# Editing a helical minibinder against a thioesterase domain

The target is a thioesterase domain-containing protein from Pseudomonadota, and the chain used here may be a single domain of it.

Target sequence: MTTAQMNGLEYLTAIKNGELPGSAMGQLIPMKLSVVHENYVEYEVYPDERHFNLQGGIHGGFCATVLDSVTGAAVHTTVDAGVSFSTIDLNVKMLKAMKNGETYTAIGEVIRIGRNVLTSEGRIVDKDGKIYAFGSATLLVTDRK

The site is a stretch of β-strands and adjoining loops, where hydrophobic side chains lie among charged ones. A 79-residue minibinder meets it with its first helix, which holds every position edited below.

Starting binder: MTEEEEVERQERLEIQALRRDNFYKKIPIDLKKLEAESAGDEAAIKELEKEEAEVDEEAREMMEALLARFERLRAAVRQ

Predicted structure:
């Protein structure tokens, strides 16, 4: 089976299993896809000094990128082969500052899968379940091949 | 899907839901903590931390009950 023939769940599962590379952005951050089920994903994330803002805290953009990734990946688990989609709205609320050198879990879950409008939520916790951030996304199907 | 695989799937979905529900139950508490911190209201912060701990304790108890229930269900399916 070629990647073009994979549905989204098969594709993400292959990434989780190390059979395919993750996205360039996911490799850059980096993010590790650790759990994949239909409607549900988890990533492990590792902020460090490369993610500092000008005040020495972890840049909010790291958090926003992570939430964009998990909300998109959750929706990706639901699409047929050849379906493309794009995020048109991302809402992020940051409640607790992440720390350099700690590991966090980012979780994405589907809220609703319509024909063309797809919605999902994301959240970030530490190993103790403390809340760091959450958000939601609206995505649109852009093509069906 | 085997009966055992279906039990494992149901357990996973219930664990995911419990964790999600606990997370969102704490959001109003954390928002109030941000306001209390901004106002320098130490008494409110302490009360909100206690409230959050109670929510977490309830979730821990529910998780223990959930896991025990699925352990019994797995044993029954294996007979």
């Amino acid at each position: 089976m070629t990647t073009a023939q994979m549905n989204g769940l098969e594709y993400l599962t292959a990434i989780k299993n190390g059979e395919l590379p993750g996205s360039a952005m996911g490799q850059l951050i980096p993010m590790k896809l650790s759990v994949v089920h239909e409607n549900y994903v988890e990533y492990e994330v590792y902020p460090d000094e490369r993610h500092f803002n000008l005040q020495g805290g972890i840049h909010g953009g790291f958090c926003a990128t992570v939430l964009d990734s998990v909300t998109g990946a959750a929706v990706h688990t639901t699409v047929d082969a050849g379906v493309s989609f794009s995020t048109i709205d991302l809402n992020v609320k940051m409640l607790k500052a992440m720390k350099n050198g700690e590991t966090y879990t980012a979780i994405g879950e589907v809220i609703r899968i319509g024909r063309n409008v797809l919605t999902s939520e994301g959240r970030i916790v530490d190993k103790d379940g403390k809340i760091y951030a959450f958000g939601s996304a609206t995505l649109l199907v852009t093509d069906r091949k | 899907m085997t009966e055992e695989e279906e039990v494992e799937r149901q357990e996973r979905l219930e664990i995911q839901a419990l964790r999600r529900d606990n997370f969102y139950k704490k959001i109003p508490i954390d928002l109030k903590k941000l306001e209390a911190e901004s106002a320098g209201d130490e008494a409110a912060i302490k009360e909100l931390e206690k409230e959050e701990a109670e929510v977490d304790e309830e979730a821990r108890e529910m998780m223990e009950a959930l896991l025990a229930r699925f352990e019994r269900l797995r044993a029954a399916v294996r007979q």

All structures and changes in binding described here are computed predictions, unconfirmed by measurement.

At the start, binder Arg12 and Gln16 rest against target His37 and Tyr40, respectively. Binder Arg20 forms a salt bridge with target Glu109, and binder Tyr24 hydrogen-bonds to target Glu121. Further along, the binder's Phe23 and Ile27 cover target Ile131 and Phe134, its Lys26 reaches the backbone of target Gly129, and its Leu34 meets target Leu95.

Each design is made from the best one so far, called the template, and is compared with it.

## Design 1: Gln16Val/Arg20Lys/Ile27Met

With Gln16Val/Arg20Lys/Ile27Met, predicted binding comes out far weaker than for the template. The original residues touch target Tyr40, Glu109, Arg123, Ile131 and Phe134, while the variant has no reliable placement. Lysine keeps the charge and methionine stays hydrophobic, but both change shape, and valine is a poorer helix former than glutamine. No single edit can be blamed.

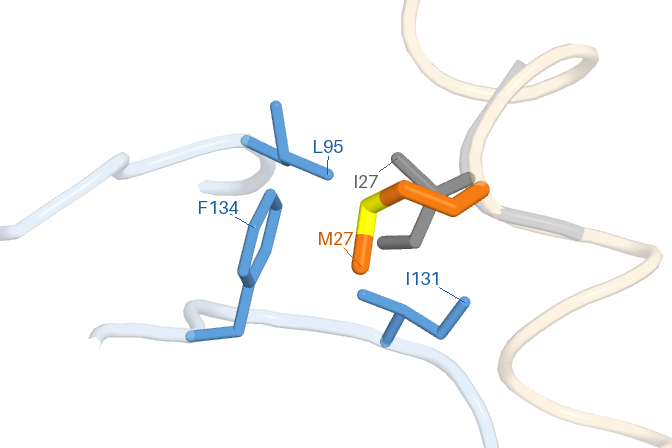
Ile27Met laid onto the template's pose, with the old side chain gray, the new one orange, and target Leu95, Ile131 and Phe134 blue. Throughout, dashed lines are the polar contacts of just the one model drawn; the text counts only contacts that most of the models share.

## Design 2: Arg12Gly/Arg20Glu/Tyr24Leu

When Arg12Gly/Arg20Glu/Tyr24Leu is introduced, the modelled complex is about as tight as before. The binder, however, sits differently. Its Gly12 backbone hydrogen-bonds to target Thr138, its Glu20 pairs with target Lys93 where arginine paired with Glu109, and its Leu24 finds no lasting partner. Similar outcomes can thus hide different interfaces. The template is kept.

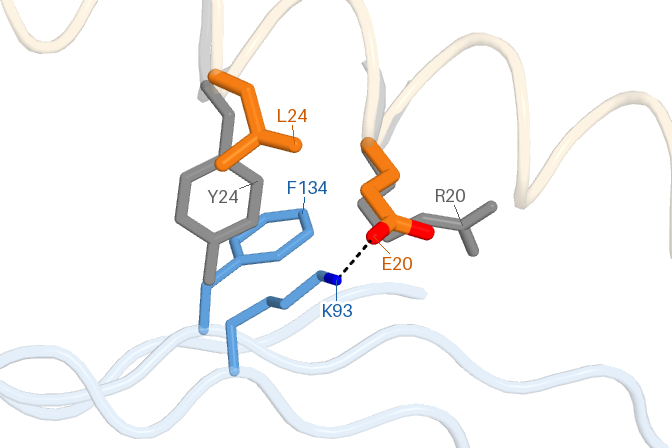
Arg20Glu and Tyr24Leu with target Lys93 and Phe134, the old binder laid onto the new pose.

## Design 3: Arg20Glu/Phe23Thr/Tyr24Ile

The binder receives Arg20Glu/Phe23Thr/Tyr24Ile, and the predicted outcome is a steep decline in binding. No dependable pose emerges. In the template's arrangement, these edits would set an acid opposite target Glu109, remove the hydrogen bond to target Glu121 and take a ring off the hydrophobic patch. Any of these may contribute.

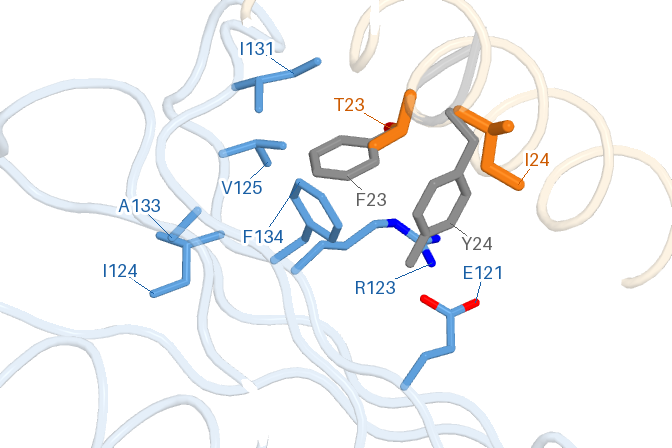
Phe23Thr and Tyr24Ile laid onto the template's pose, near target Glu121, Arg123, Ile131 and Phe134.

## Design 4: Phe23Leu

As for Phe23Leu, computed binding suffers greatly. The template's ring lies against target Arg123, Val125, Ile131 and Phe134, whereas the leucine variant cannot be placed with confidence. This single edit suggests that hydrophobicity alone is insufficient here. A smaller, branched side chain probably cannot replace the broad, flat face of the ring.

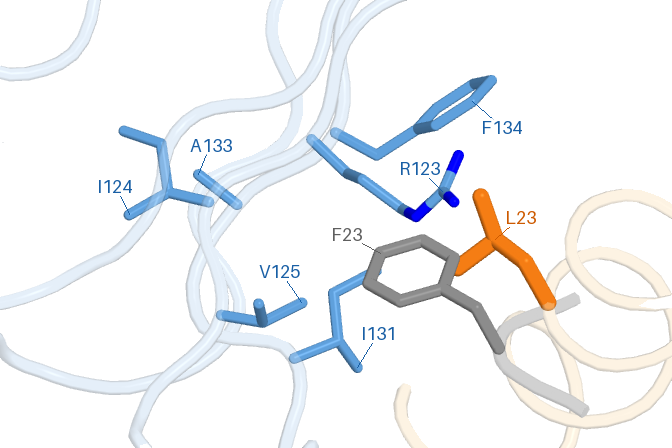
Phe23Leu among target Arg123, Val125, Ile131 and Phe134.

## Design 5: Phe23Pro

In silico, the Phe23Pro variant's affinity falls far below the template's. Its position on the target is uncertain. Proline gives up the same ring, and it also lacks the backbone NH that a helix needs for its hydrogen bonds, so it may distort the segment that carries the interface.

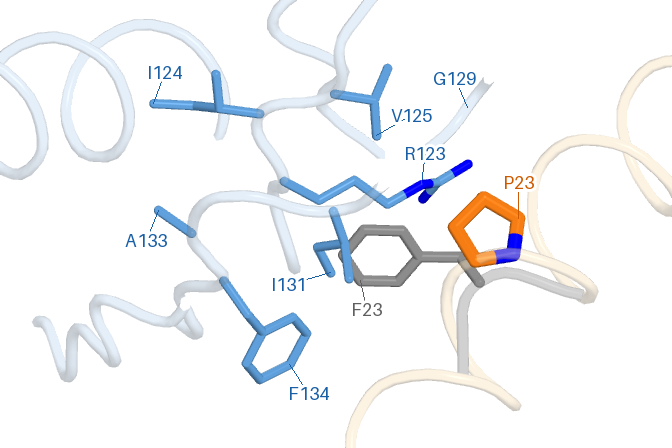
Phe23Pro with target Arg123, Val125, Gly129, Ile131 and Phe134.

## Design 6: Gln16His

Binding after Gln16His is predicted to be reduced. Glutamine lies against target Tyr40, and with histidine no clear binding mode appears. Both side chains are polar, so one possible reading is that the slim, flexible amide fits beside the tyrosine better than a rigid ring does.

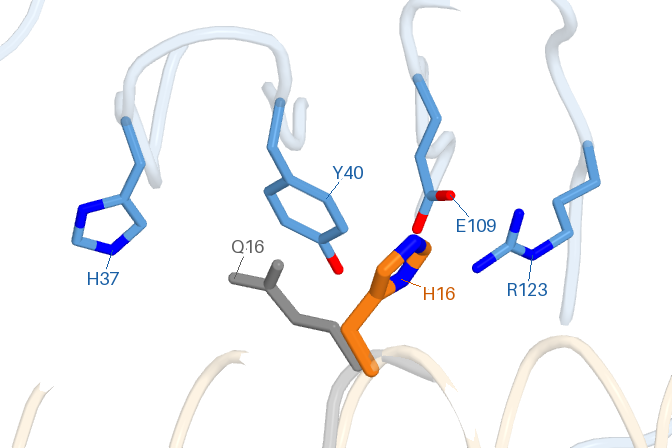
Gln16His laid onto the template's pose, near target His37, Tyr40, Glu109 and Arg123.

## Design 7: Arg12Phe/Phe23Tyr/Ile27Met

With Arg12Phe/Phe23Tyr/Ile27Met, modelled binding comes out much weaker. The edits affect both the contact with target His37 and the cover over target Ile131 and Phe134, and no trustworthy pose remains. Tyrosine keeps the ring but adds a hydroxyl that may be costly to bury, although the accompanying edits prevent a firm conclusion.

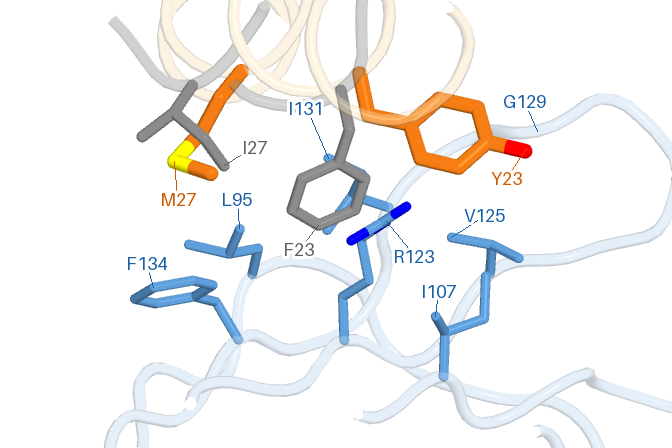
Phe23Tyr and Ile27Met with target Leu95, Arg123, Ile131 and Phe134.

## Design 8: Tyr24Arg

When Tyr24Arg is introduced, the predicted complex is far tighter. Tyrosine touches target Glu121 and gives it a neutral hydrogen bond, while arginine forms a salt bridge with the same residue. Its guanidinium group supplies both hydrogen-bond donors and an opposite charge, which likely explains the gain.

That gain comes even though binder Arg20 loses touch with target Arg123, and binder Phe23 with target Val125. This design becomes the template, and Arg24 is carried forward.

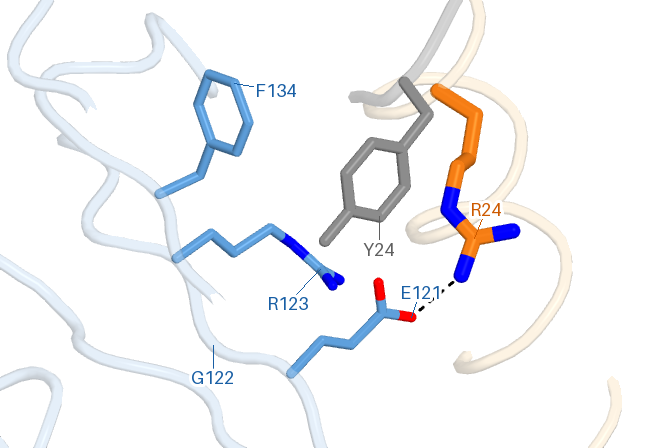
Tyr24Arg with target Glu121, Arg123 and Phe134.

## Design 9: Leu34Lys

The edit Leu34Lys is made, and the expected result is a decline in binding. Lysine still lies against target Leu95, and binder Leu31 now joins it there, so the contacts alone do not explain the decline. Placing a charge beside a hydrophobic residue may carry a cost.

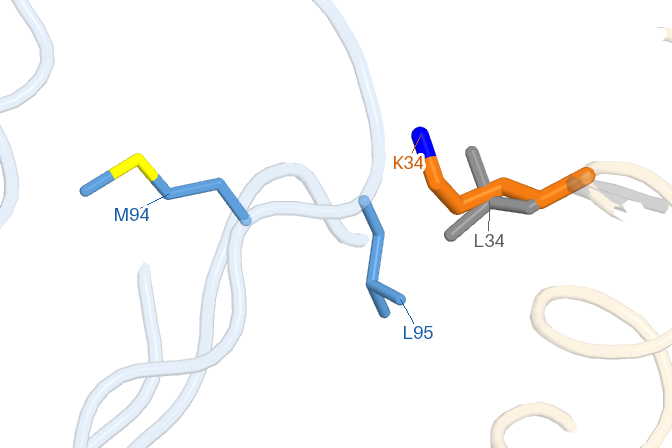
Leu34Lys beside target Met94 and Leu95.

## Design 10: Gln16Trp

In the case of Gln16Trp, predicted binding suffers severely. The glutamine that meets target Tyr40 gives way to a bulky indole, and the binder finds no convincing placement. Histidine and tryptophan both fall short at this position, which suggests limited room for rings despite the aromatic partner.

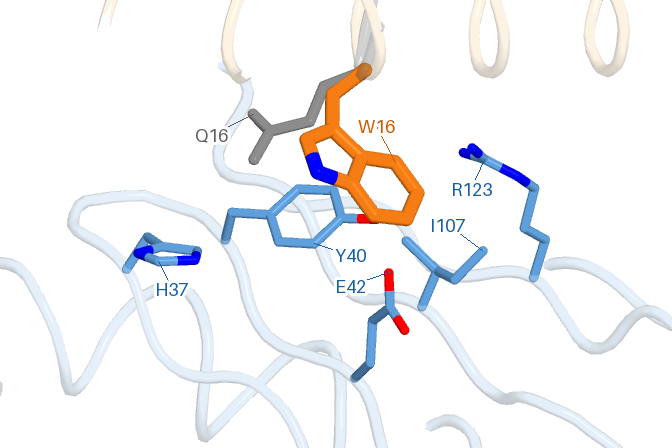
Gln16Trp laid onto the template's pose, near target His37, Tyr40, Glu42 and Arg123.

## Design 11: Arg12Gln/Arg20Lys/Ile27Tyr

The computed affinity of the Arg12Gln/Arg20Lys/Ile27Tyr variant drops sharply from the template's. Its pose is unresolved. Glutamine shortens the reach toward target His37, lysine alters the group offered to target Glu109, and tyrosine could crowd target Ile131 and Phe134. Their effects cannot be separated.

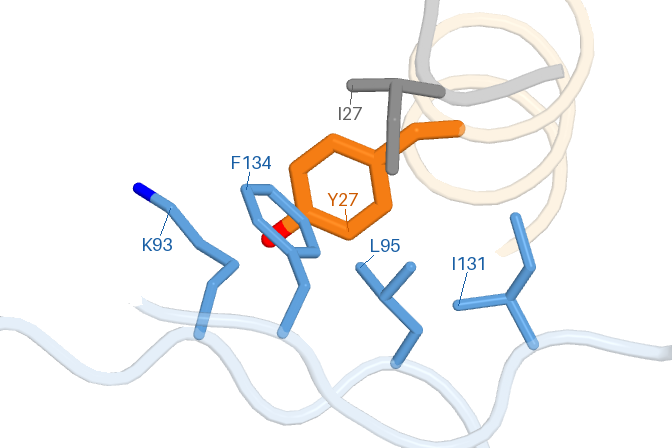
Ile27Tyr laid onto the template's pose, near target Lys93, Leu95, Ile131 and Phe134.

## Design 12: Phe23Met

Binding after Phe23Met is expected to be greatly reduced. Methionine touches the same target residues as the ring, Arg123, Ile131 and Phe134, and binder Leu31 gains a contact with target Leu95. The list of partners therefore does not account for the loss. A flexible chain probably fills this space less well than a flat ring, in keeping with the leucine result.

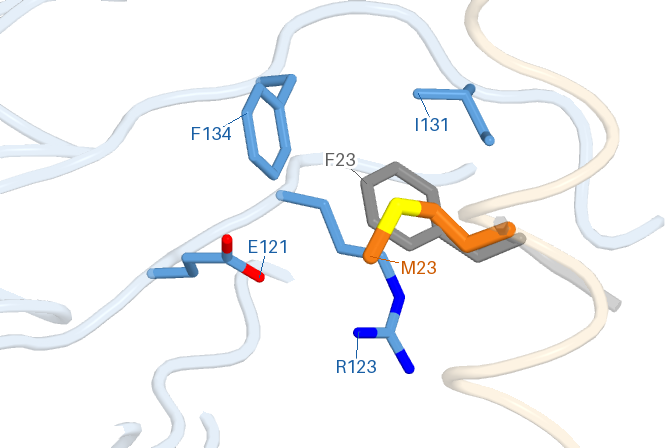
Phe23Met with target Glu121, Arg123, Ile131 and Phe134.

## Design 13: Arg12Glu

With Arg12Glu, predicted binding comes out far weaker. Glutamate rests against target His37 as arginine does, so no lost partner explains the result. The reversed charge or the shorter side chain may suit this end of the site poorly.

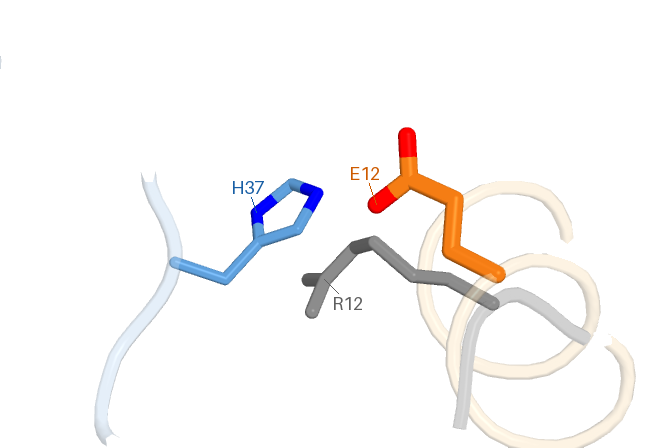
Arg12Glu beside target His37.

## Design 14: Lys26Gln

When Lys26Gln is introduced, the modelled complex is much weaker. Lysine hydrogen-bonds to the backbone of target Gly129 and lies along target Ile131. Glutamine loses that bond and only grazes the isoleucine, and a new salt bridge between binder Glu52 and target Lys130 does not compensate. Lysine seems to have the length and charged tip needed to engage this loop.

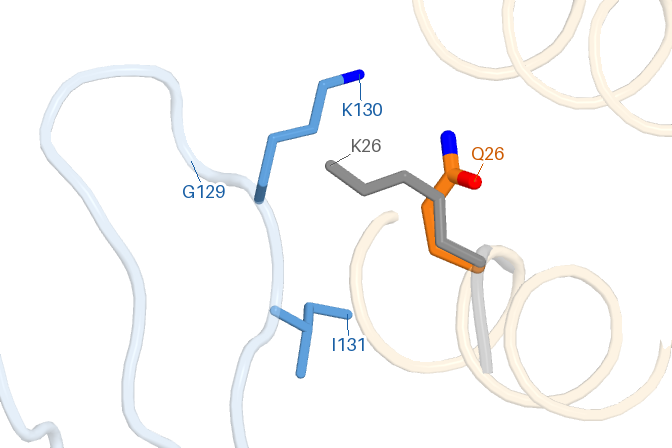
Lys26Gln with target Gly129, Lys130 and Ile131.

## Design 15: Arg20Ala/Phe23Asn/Lys26Arg

The binder is given Arg20Ala/Phe23Asn/Lys26Arg, and the computed outcome is a large decline in binding. There is no credible pose to inspect. Alanine cannot form the salt bridge to target Glu109, asparagine is small and polar for the hydrophobic patch, and arginine changes the group facing target Gly129. The earlier single edits make the lost ring a plausible cause, but its share is unknown.

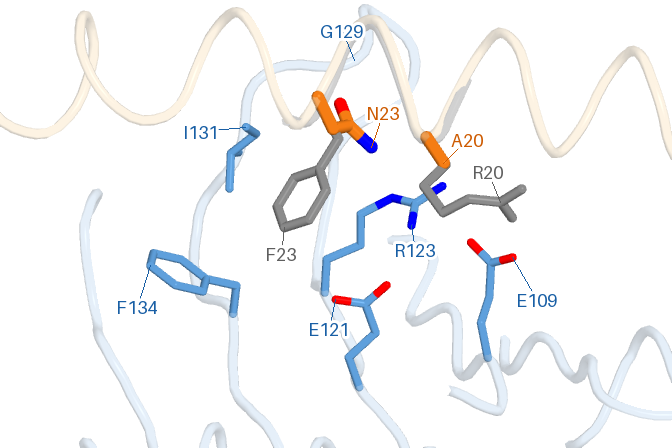
Phe23Asn and Arg20Ala laid onto the template's pose, near target Glu109, Arg123, Ile131 and Phe134.

## Design 16: Asp30Gly/Leu31Glu/Lys33Glu

As for Asp30Gly/Leu31Glu/Lys33Glu, predicted binding improves. Binder Leu31 merely leans on target Lys93, whereas Glu31 forms a salt bridge with it. Binder Lys33 has no stable partner, whereas Glu33 pairs with target Lys96. Binder Gly30 only brushes target Leu95, which aspartate lay against, and binder Leu34 loses its contact there too.

Matching two target lysines with acids plausibly outweighs the lost packing, though no edit is tested alone. All three are carried forward with Arg24 in the new template.

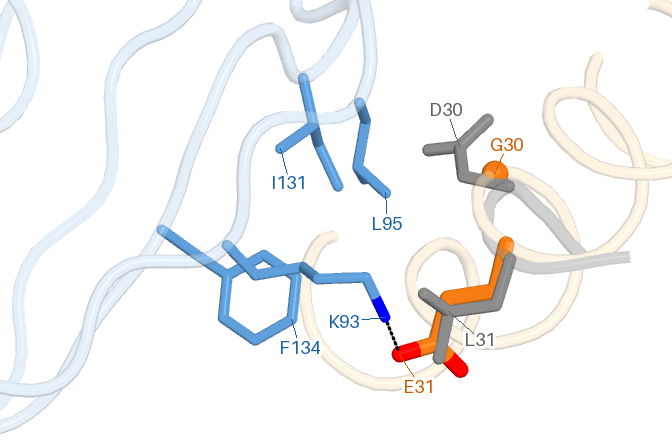
Leu31Glu and Asp30Gly with target Lys93, Leu95, Ile131 and Phe134.

## Design 17: Arg12Phe

In silico, the Arg12Phe variant's affinity declines relative to the template. In this template, arginine both touches and hydrogen-bonds to target His37. Phenylalanine spreads across target Val35, His37 and Tyr40, and binder Gln16 gains a hydrogen bond to that tyrosine, but the bond to the histidine is gone. Arginine's charge or hydrogen-bond donors apparently matter more than wider contact, which also fits the glutamate result.

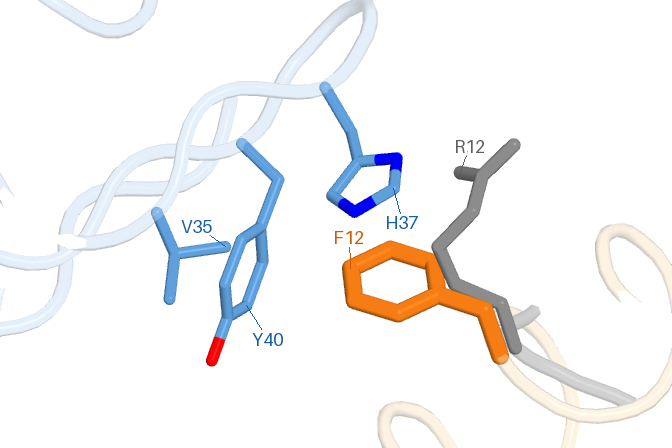
Arg12Phe with target Val35, His37 and Tyr40.

## The resulting binder

The best design overall is Design 16, which carries Tyr24Arg/Asp30Gly/Leu31Glu/Lys33Glu. It is predicted to bind far better than the starting binder, and its interface is modelled with confidence.

Final binder: MTEEEEVERQERLEIQALRRDNFRKKIPIGEKELEAESAGDEAAIKELEKEEAEVDEEAREMMEALLARFERLRAAVRQ

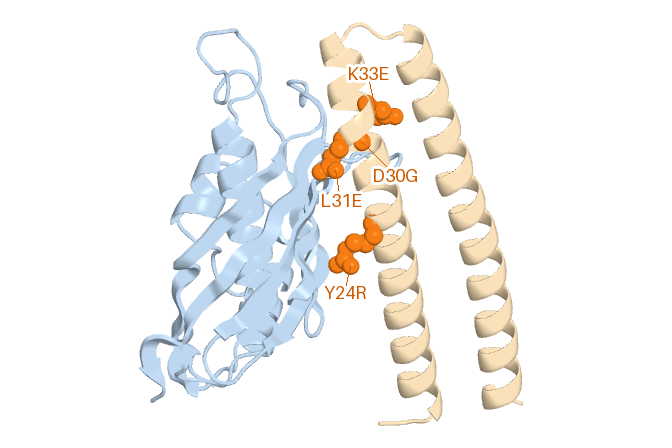
The whole final complex, with the target pale blue, the binder pale orange and the side chains that differ from the start as orange spheres.

## What this target wants from a binder

The predictions favor a helix with a hydrophobic center flanked by matched charges. At the center, binder Phe23 lays its ring against target Arg123, Ile131 and Phe134. Binder Ile27 also covers target Phe134, although it is only ever edited in combination.

Toward the start of the helix, the favored binder side chains are Arg12 for target His37, a slender Gln16 for target Tyr40, Arg20 for target Glu109 and Arg24 for target Glu121. Arg24 is the one gain traced to a single edit, while Arg20 is never tested alone. Binder Lys26 holds the loop backbone at target Gly129.

Where the target presents lysines, the predictions favor acids. Binder Glu31 and Glu33, introduced together with Gly30, meet target Lys93 and Lys96, and the unedited Glu52 on the binder's second helix meets target Lys130.

The predictions disfavor replacing binder Phe23, even with leucine or methionine. They also disfavor histidine or tryptophan at position 16, glutamate or phenylalanine at 12, glutamine at 26 and lysine at 34. Keeping or adding contacts is not enough in these models, where the shape and charge of each side chain appear to matter more.